Shaping a minibinder against the thioesterase YigI

An arginine, long and positively charged, stands out beside a run of small alanines on a helix of the target, the medium/long-chain acyl-CoA thioesterase YigI from Pseudomonadota. The binder is a helical miniprotein of 74 residues.

Target sequence: MSGTEFSAEDGRAAVEAIISRSPYLSWLGLSVSDLQLGRIAAKARWREEWVANPVIGQTQGGILASLVDFAANFALFGNMGRPVLTIDLRVDYHRVAVKGDLIAEGSLVKLGRQVSVCEGRILDEEGRLIASGRGTFLTAPAEKSK

Starting binder: SEAEREIRRRMREDLALFDPARRFVRSVIRARARRSGGSSPEELEAALDEADEEFAFNRRFSIERYLERLEAVR

Predicted structure:
Amino acid sequence: MSGTEFSAEDGRAAVEAIISRSPYLSWLGLSVSDLQLGRIAAKARWREEWVANPVIGQTQGGILASLVDFAANFALFGNMGRPVLTIDLRVDYHRVAVKGDLIAEGSLVKLGRQVSVCEGRILDEEGRLIASGRGTFLTAPAEKSK
Amino acid sequence: SEAEREIRRRMREDLALFDPARRFVRSVIRARARRSGGSSPEELEAALDEADEEFAFNRRFSIERYLERLEAVR
Repeated sequence: MSGTEFSAEDGRAAVEAIISRSPYLSWLGLSVSDLQLGRIAAKARWREEWVANPVIGQTQGGILASLVDFAANFALFGNMGRPVLTIDLRVDYHRVAVKGDLIAEGSLVKLGRQVSVCEGRILDEEGRLIASGRGTFLTAPAEKSK
Repeated sequence: SEAEREIRRRMREDLALFDPARRFVRSVIRARARRSGGSSPEELEAALDEADEEFAFNRRFSIERYLERLEAVR
């Protein structure tokens, strides 16, 4: 380990620890593939409970929105060392997602002292764009009462 | 039992994450202190202590949750 230098493996472990203690993020089936400054790649393991329309196996839009929010938020994790609050998020749906694992990719667009902008996109295993979004996140230093 | 073995496996995996996670968060805290033009040594130490306290709490909480799950399947 390179002392105080950025460690992608330790960063993945930090995000994995957050996922494992979050009932919701664990339930989504998330695992981290890569974490870099301003970027994250994750995989979401398909589960039957994602399905909104069982006739065609359509994944519920809220599942996709949750994955976009996760990827956009945690794109900041290498920069911030902690999750941040989402101020807003807009999601566009491009393709119906049927049975299969999903890939969530997050990218930092602009790092601000108070508010930052990040985007996320969700791909299927064939690389087709399922959903994408952009949000703003609270990156102001945490206020301390003590 | 198979349920018990799975719970113990998940417990080991989760607990193994704490040391590297702690190292990472502390490294980011130090890097941010350097970038902001030099937080005081006292401010940096307080931030590191707060992070350590949070990790200690989260580790204890994780252990307790897994022990509850093990008891439930016995």

Every structure and outcome here comes from computation, and no affinity has been measured. Mutations are always in the binder, and each variant is compared with the parent sequence, the best design up to that point.

What happens with alanine in place of Pro20, in the binder's first helix? Result: the variant ranks far worse. Proline lies against the target's Asp10 and Ala13, whereas the alanine variant has no reliable docked position. The ring may supply both a close fit and a local backbone shape.

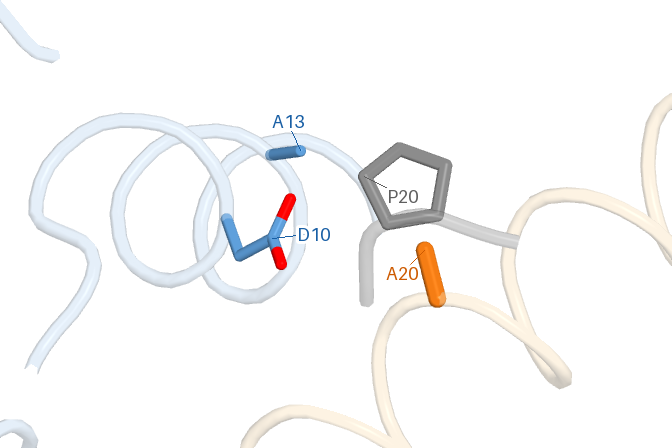
Alanine in place of Pro20 near the target's Asp10 and Ala13, with the old side chain gray, the new one orange and target residues blue. Each close-up shows one of several predicted models, with close polar atoms joined by dashes; only those that persist from model to model count as bonds in the text.

Next door, what about methionine in place of Ala21? Result: predicted affinity falls sharply. The alanine rests on the target's Ala14; with methionine, no convincing complex forms in the model. Such small side chains let helices approach closely, probably leaving little room for a long one.

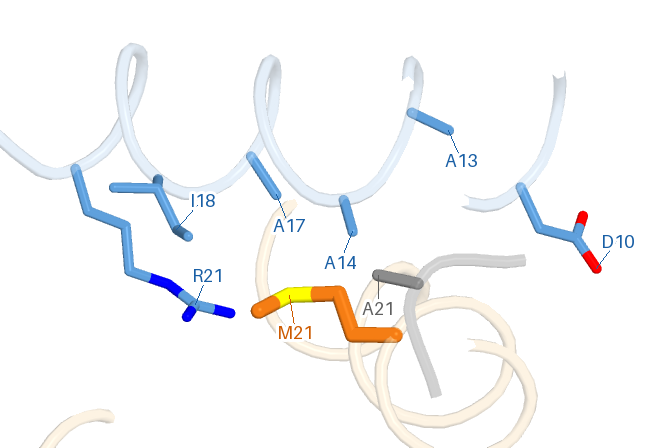
Methionine in place of Ala21, with the target's Ala13, Ala14, Ala17 and Ile18.

Further along that helix, how does glutamate in place of Arg34 fare? Result: it ranks better and enters the parent sequence. Neither side chain keeps a steady hold on the target, so contacts do not explain the gain. Reversing the charge might ease repulsion within this arginine-rich stretch of the binder.

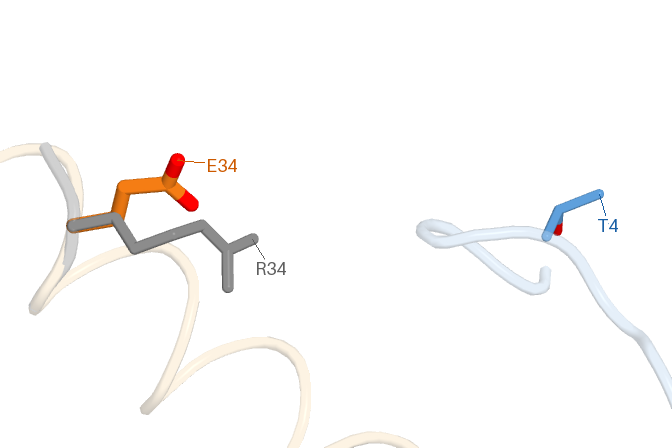
Glutamate in place of Arg34, with the target's Thr4.

What does aspartate in place of Phe18 do? Result: predicted affinity decreases steeply. The phenylalanine only grazes the target's Arg21, yet without it the binder finds no dependable placement. Aspartate could in principle pair with arginine, but the ring's reach or bulk seems to matter more.

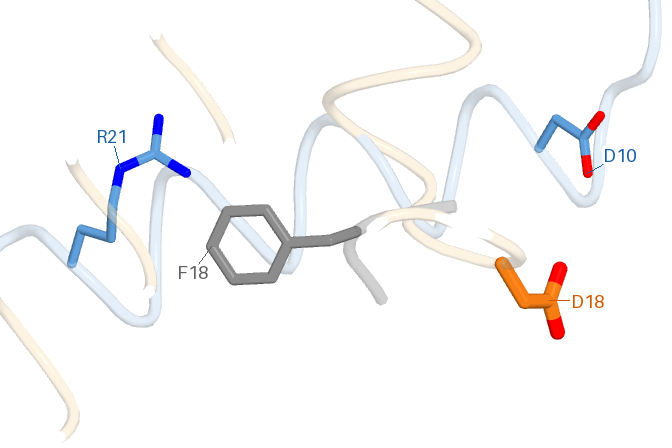
Aspartate in place of Phe18, overlaid on the parent's pose, with the target's Asp10 and Arg21.

How about arginine in place of Leu17? Result: the ranking is about the same, and leucine stays. Leucine covers the target's Ala13, Glu16 and Ala17. The arginine variant docks differently, bringing its new positive charge near that of the target's Arg90, so the similar rank describes a different interface.

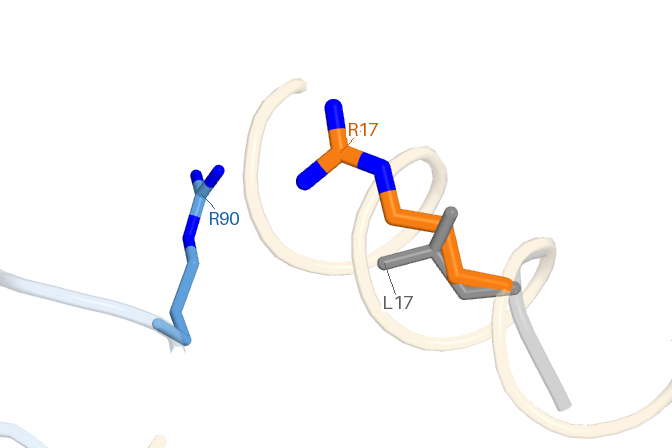
Arginine in place of Leu17 near the target's Arg90, with the parent overlaid on the variant's pose.

In the second helix, what follows from glutamine in place of Asn58? Result: predicted affinity is lower. Asparagine sits against the target's Arg21; glutamine does too, and adds a hydrogen bond to it. The contacts leave the decline unexplained, and an extra hydrogen bond evidently guarantees nothing.

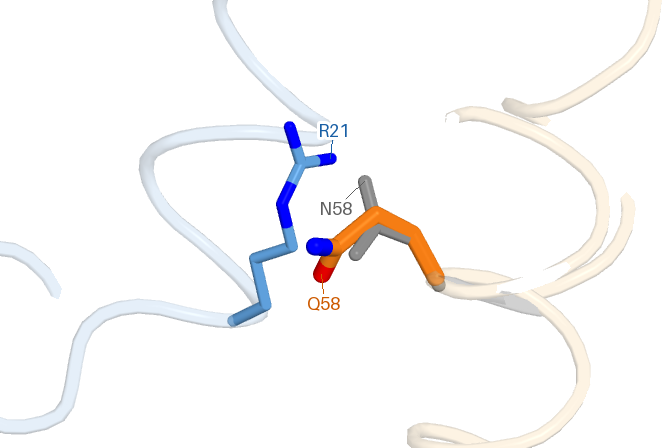
Glutamine in place of Asn58, with the target's Arg21.

Back in the first helix, what of proline in place of Phe24? Result: it is predicted to diminish binding greatly. The phenylalanine nestles among the target's Phe6, Asp10, Gly11, Ala14, Leu35, Phe77 and Gly78, and the variant cannot be docked with confidence. Proline probably leaves this largely nonpolar pocket unfilled while also disrupting the helix.

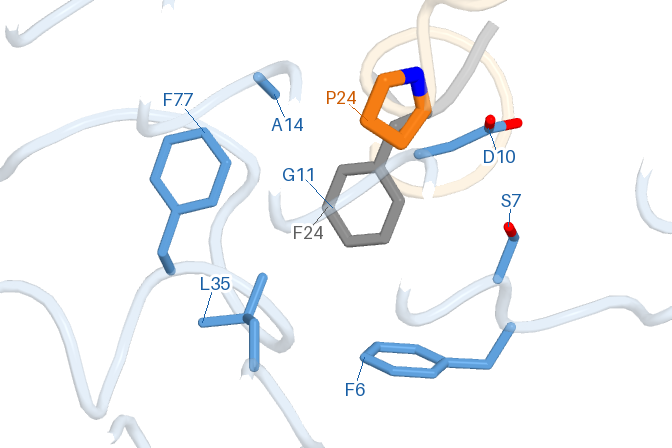
Proline in place of Phe24, overlaid on the parent's pose, with the target's Phe6, Ala14, Leu35 and Phe77.

What comes of phenylalanine in place of Leu17? Result: this variant ranks worse. The binder shifts to another pose, with the ring against the target's Asp88 instead of the patch around Ala13 and Ala17. Though also hydrophobic, a broad ring may fit that patch less well than leucine.

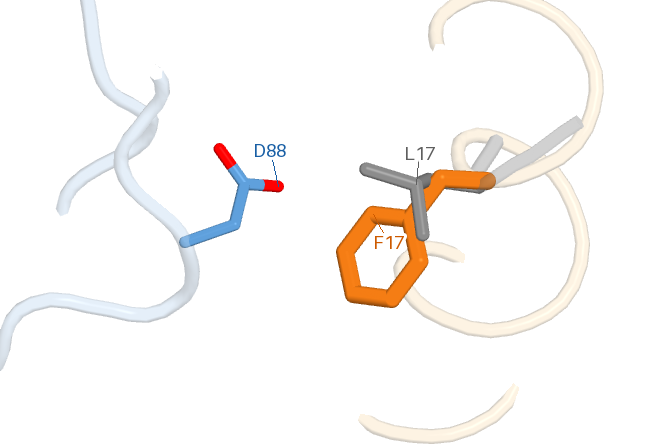
Phenylalanine in place of Leu17 near the target's Asp88, with the parent overlaid on the variant's pose.

And tyrosine in place of Phe18? Result: predicted affinity rises, and the mutation is carried forward. A glancing touch on the target's Arg21 becomes a hydrogen bond, while the binder's Val28 gains contact with the target's Met1. Unlike aspartate, tyrosine keeps the ring and puts a polar group at its tip, which plausibly explains the benefit.

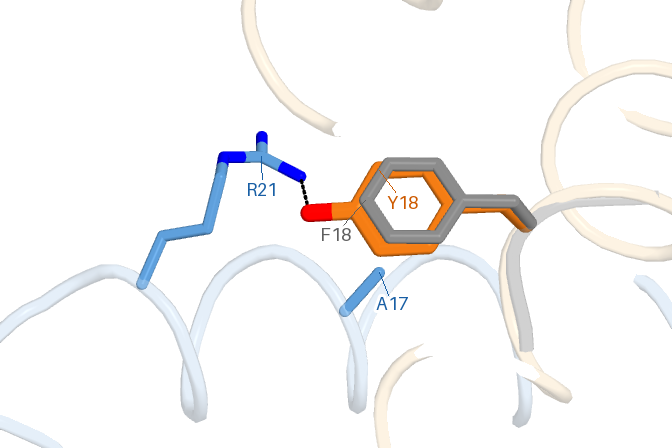
Tyrosine in place of Phe18, with the target's Ala17 and Arg21.

Where does histidine in place of Val25 lead? Result: predicted affinity decreases. Valine brushes the target's Phe77 and Gly81, histidine only Gly81. The binder's Arg23 gains packing on the target's Asp10, but its Val28 leaves the target's Met1 and Met80, and its Arg32 loses a hydrogen bond to the backbone of the target's Asn79. The polar ring may unsettle this end of the helix.

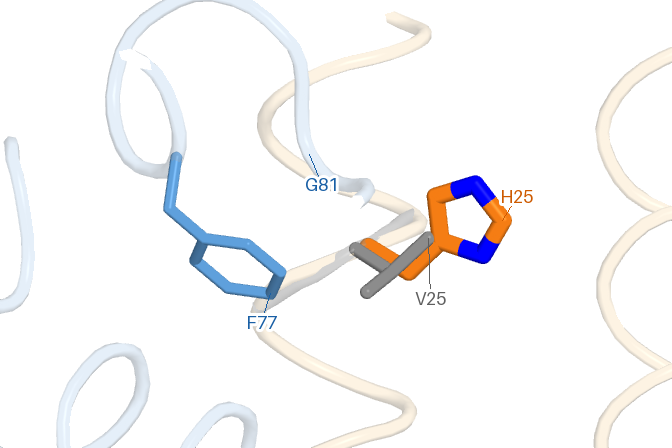
Histidine in place of Val25, with the target's Phe77 and Gly81.

What is the effect of proline in place of Leu17? Result: the design ranks much worse. Leucine's cover over the target's Ala13, Glu16 and Ala17 gives way to no trustworthy pose at all. Proline has little reach and lacks the backbone NH that a helix uses for hydrogen bonding, and either could contribute.

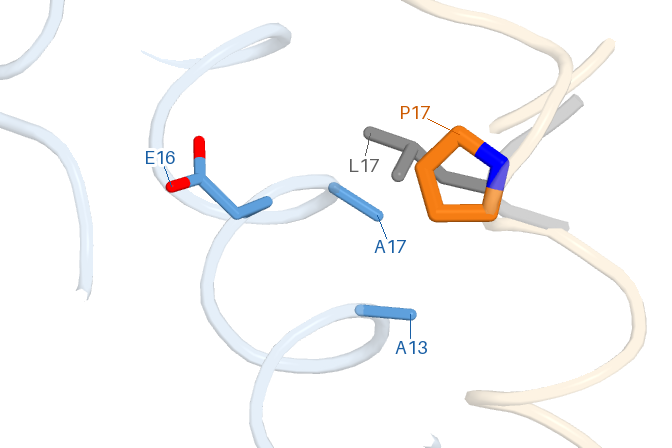
Proline in place of Leu17, overlaid on the parent's pose, with the target's Ala13, Glu16 and Ala17.

What about methionine in place of Leu17? Result: predicted affinity is far lower. Methionine still meets the target's Ala17 but misses Ala13 and Glu16, and the binder's Val28 loses the target's Met1. Leucine's branched shape seems to suit this pose, since every replacement tried covers less of the patch or fails to keep the pose.

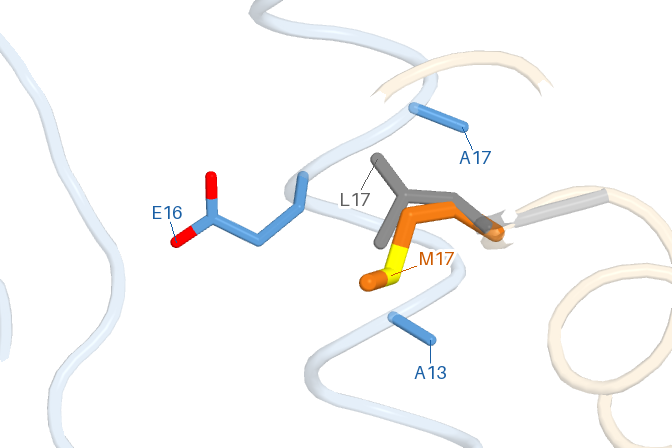
Methionine in place of Leu17, with the target's Ala13, Glu16 and Ala17.

How does methionine in place of Phe24 compare? Result: predicted affinity falls. The binder docks another way, with methionine on the target's Ile87, outside the pocket between Phe6 and Phe77. Together with the proline variant, this suggests that the flat aromatic ring helps fix the binder's position.

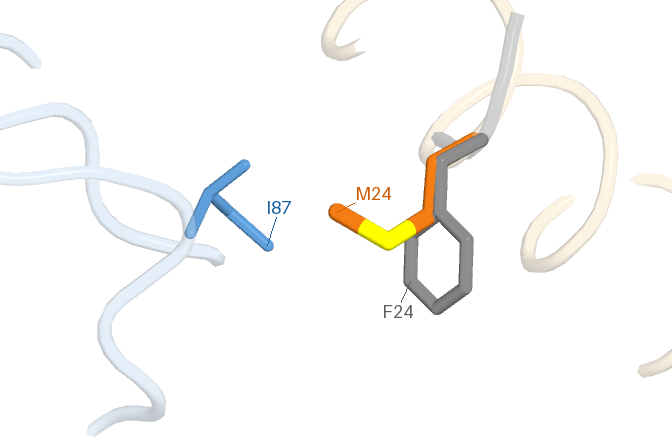
Methionine in place of Phe24 near the target's Ile87, with the parent overlaid on the variant's pose.

What happens with leucine in place of Ala21? Result: the mutation is predicted to diminish binding severely. As with methionine here, the close fit on the target's Ala14 is replaced by an uncertain placement. Both residues are comfortable in helices, so size is the likelier problem.

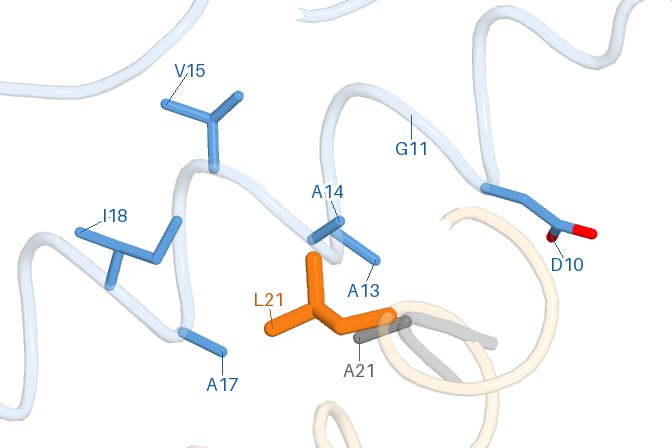
Leucine in place of Ala21, overlaid on the parent's pose, with the target's Ala13, Ala14, Ala17 and Ile18.

Along the second helix, what does glutamate in place of Arg65 bring? Result: it ranks far worse. The arginine hydrogen-bonds to the backbone of the target's Arg21, and the glutamate variant has no credible docked structure. Arginine can donate to a carbonyl oxygen, whereas a charged glutamate cannot and would probably be repelled.

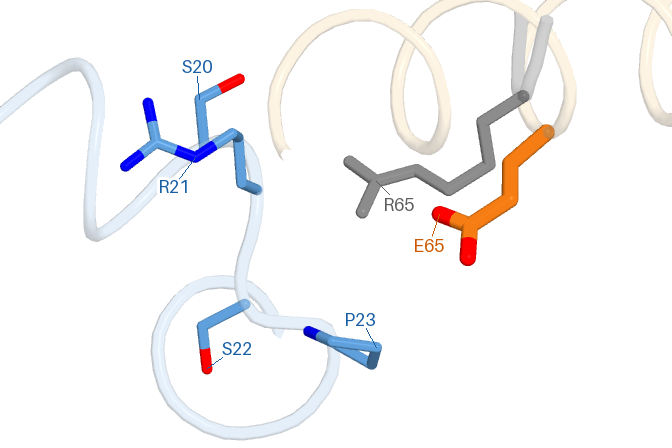
Glutamate in place of Arg65, overlaid on the parent's pose, with the target's Ser20, Arg21, Ser22 and Pro23.

What of arginine in place of Ala31, in the first helix? Result: it is predicted to boost binding and joins the parent sequence. Alanine touches the target's Met1; arginine lies along the target's Thr4 and Phe6 and hydrogen-bonds to the Thr4 backbone. The binder's Arg30 also gains the target's Gly3 and Thr4, while its Val28 gives up Met1. A long hydrogen-bond donor seems well suited to this N-terminal loop.

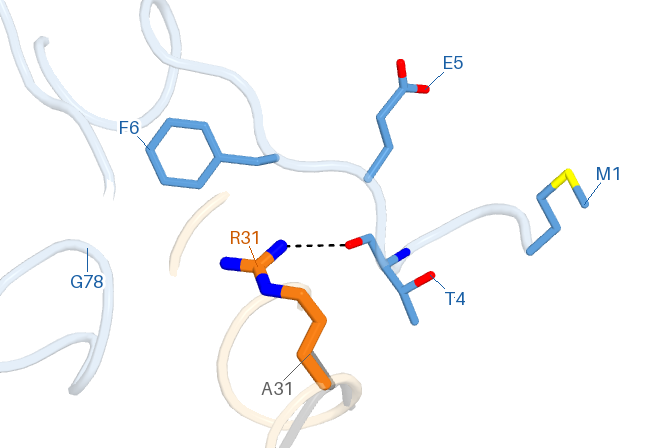
Arginine in place of Ala31, with the target's Met1, Thr4, Glu5 and Phe6.

What if several mutations come together: arginine in place of Glu13, threonine in place of Phe55, glutamine in place of Arg60 and threonine in place of Ser62? Result: predicted affinity increases, and all are kept. None of the old residues has a steady target contact, and of the new ones only Thr62 skims the target's Arg21. The binder's Tyr18 gains packing on the target's Ala17, while its Asp14 loses a hydrogen bond to the target's Ser20. These modest shifts offer no clear explanation, and no single mutation can take the credit.

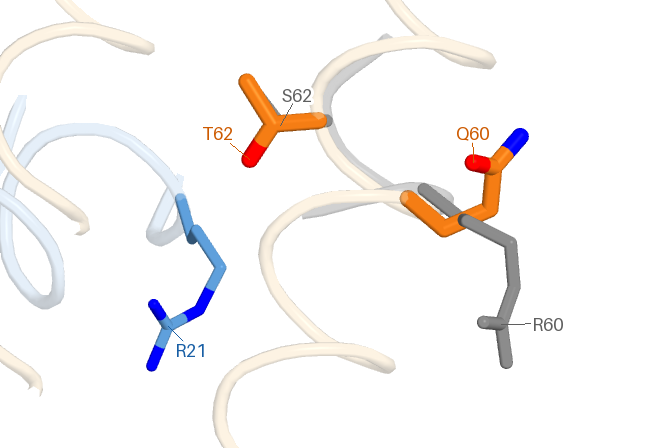
Threonine in place of Ser62 and glutamine in place of Arg60, with the target's Arg21.

How does alanine in place of Glu50, in the second helix, fare? Result: predicted affinity is essentially unchanged, and glutamate is retained. Its salt bridge to the target's Lys144 disappears, and alanine makes no lasting contact. A charge pair involving a terminal loop, probably mobile and exposed to water, may be worth little.

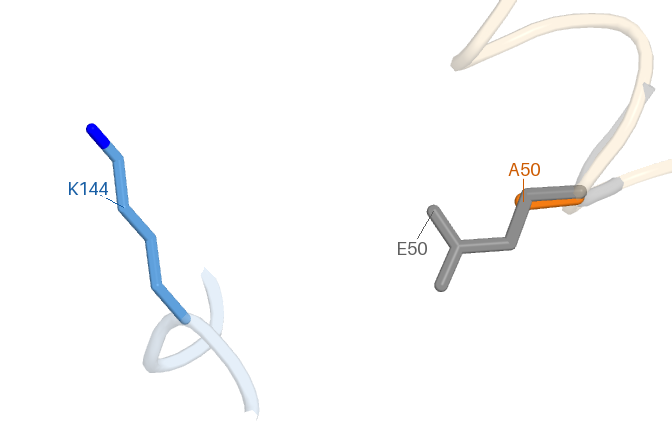
Alanine in place of Glu50, with the target's Lys144.

And isoleucine in place of Val25? Result: the two designs rank about equally, so valine remains. Either side chain just brushes the target's Gly81, though the binder's Arg31 loses its packing on the target's Phe6. This position appears to accept a slightly larger branched hydrocarbon more readily than histidine.

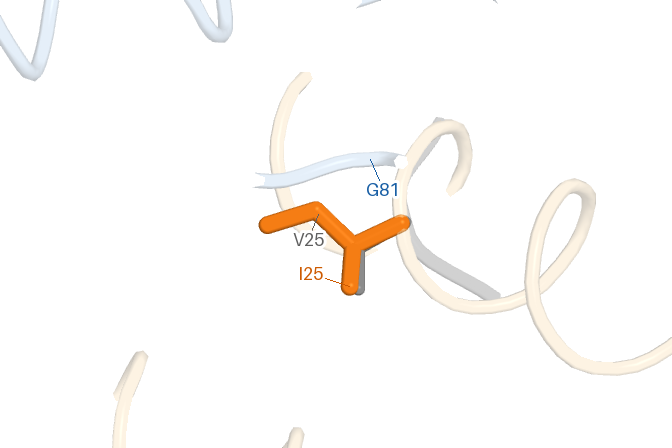
Isoleucine in place of Val25, with the target's Gly81.

The best design overall carries Arg13, Tyr18, Arg31, Glu34, Thr55, Gln60 and Thr62. It ranks far better than the start, and its interface is predicted with confidence.

Final binder: SEAEREIRRRMRRDLALYDPARRFVRSVIRRRAERSGGSSPEELEAALDEADEETAFNRQFTIERYLERLEAVR

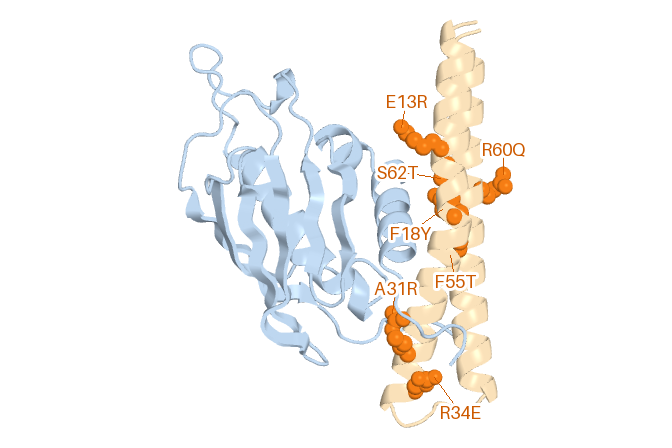
The final complex, with the target pale blue, the binder pale orange and side chains that differ from the start as orange spheres.

What, then, does this target want? The predictions favor a closely fitted first helix on the binder: Phe24 in the pocket lined by the target's Phe6, Leu35 and Phe77, little Ala21 against the target's Ala14, Pro20 on its Asp10 and Ala13, and branched Leu17 across its Ala13, Glu16 and Ala17. The binder's Arg23 pairs with the target's Asp10 and its Val28 rests on the target's Met80 and Gly81, though neither was varied.

Around this core, they favor the binder's Tyr18, Asn58 and Arg65 at the target's Arg21, with tyrosine supplying a ring and a hydrogen bond and arginine reaching the backbone. At the other end, the binder's Arg31 hydrogen-bonds to the backbone of the target's Thr4 and Glu5. Glutamate is preferred to arginine at binder position 34, while the salt bridge from Glu50 appears dispensable.

In the binder, the predictions argue against bulk at position 21, giving up the ring at 18, 20 or 24, proline, methionine or phenylalanine at 17, histidine at 25, glutamine at 58 and a negative charge at 65.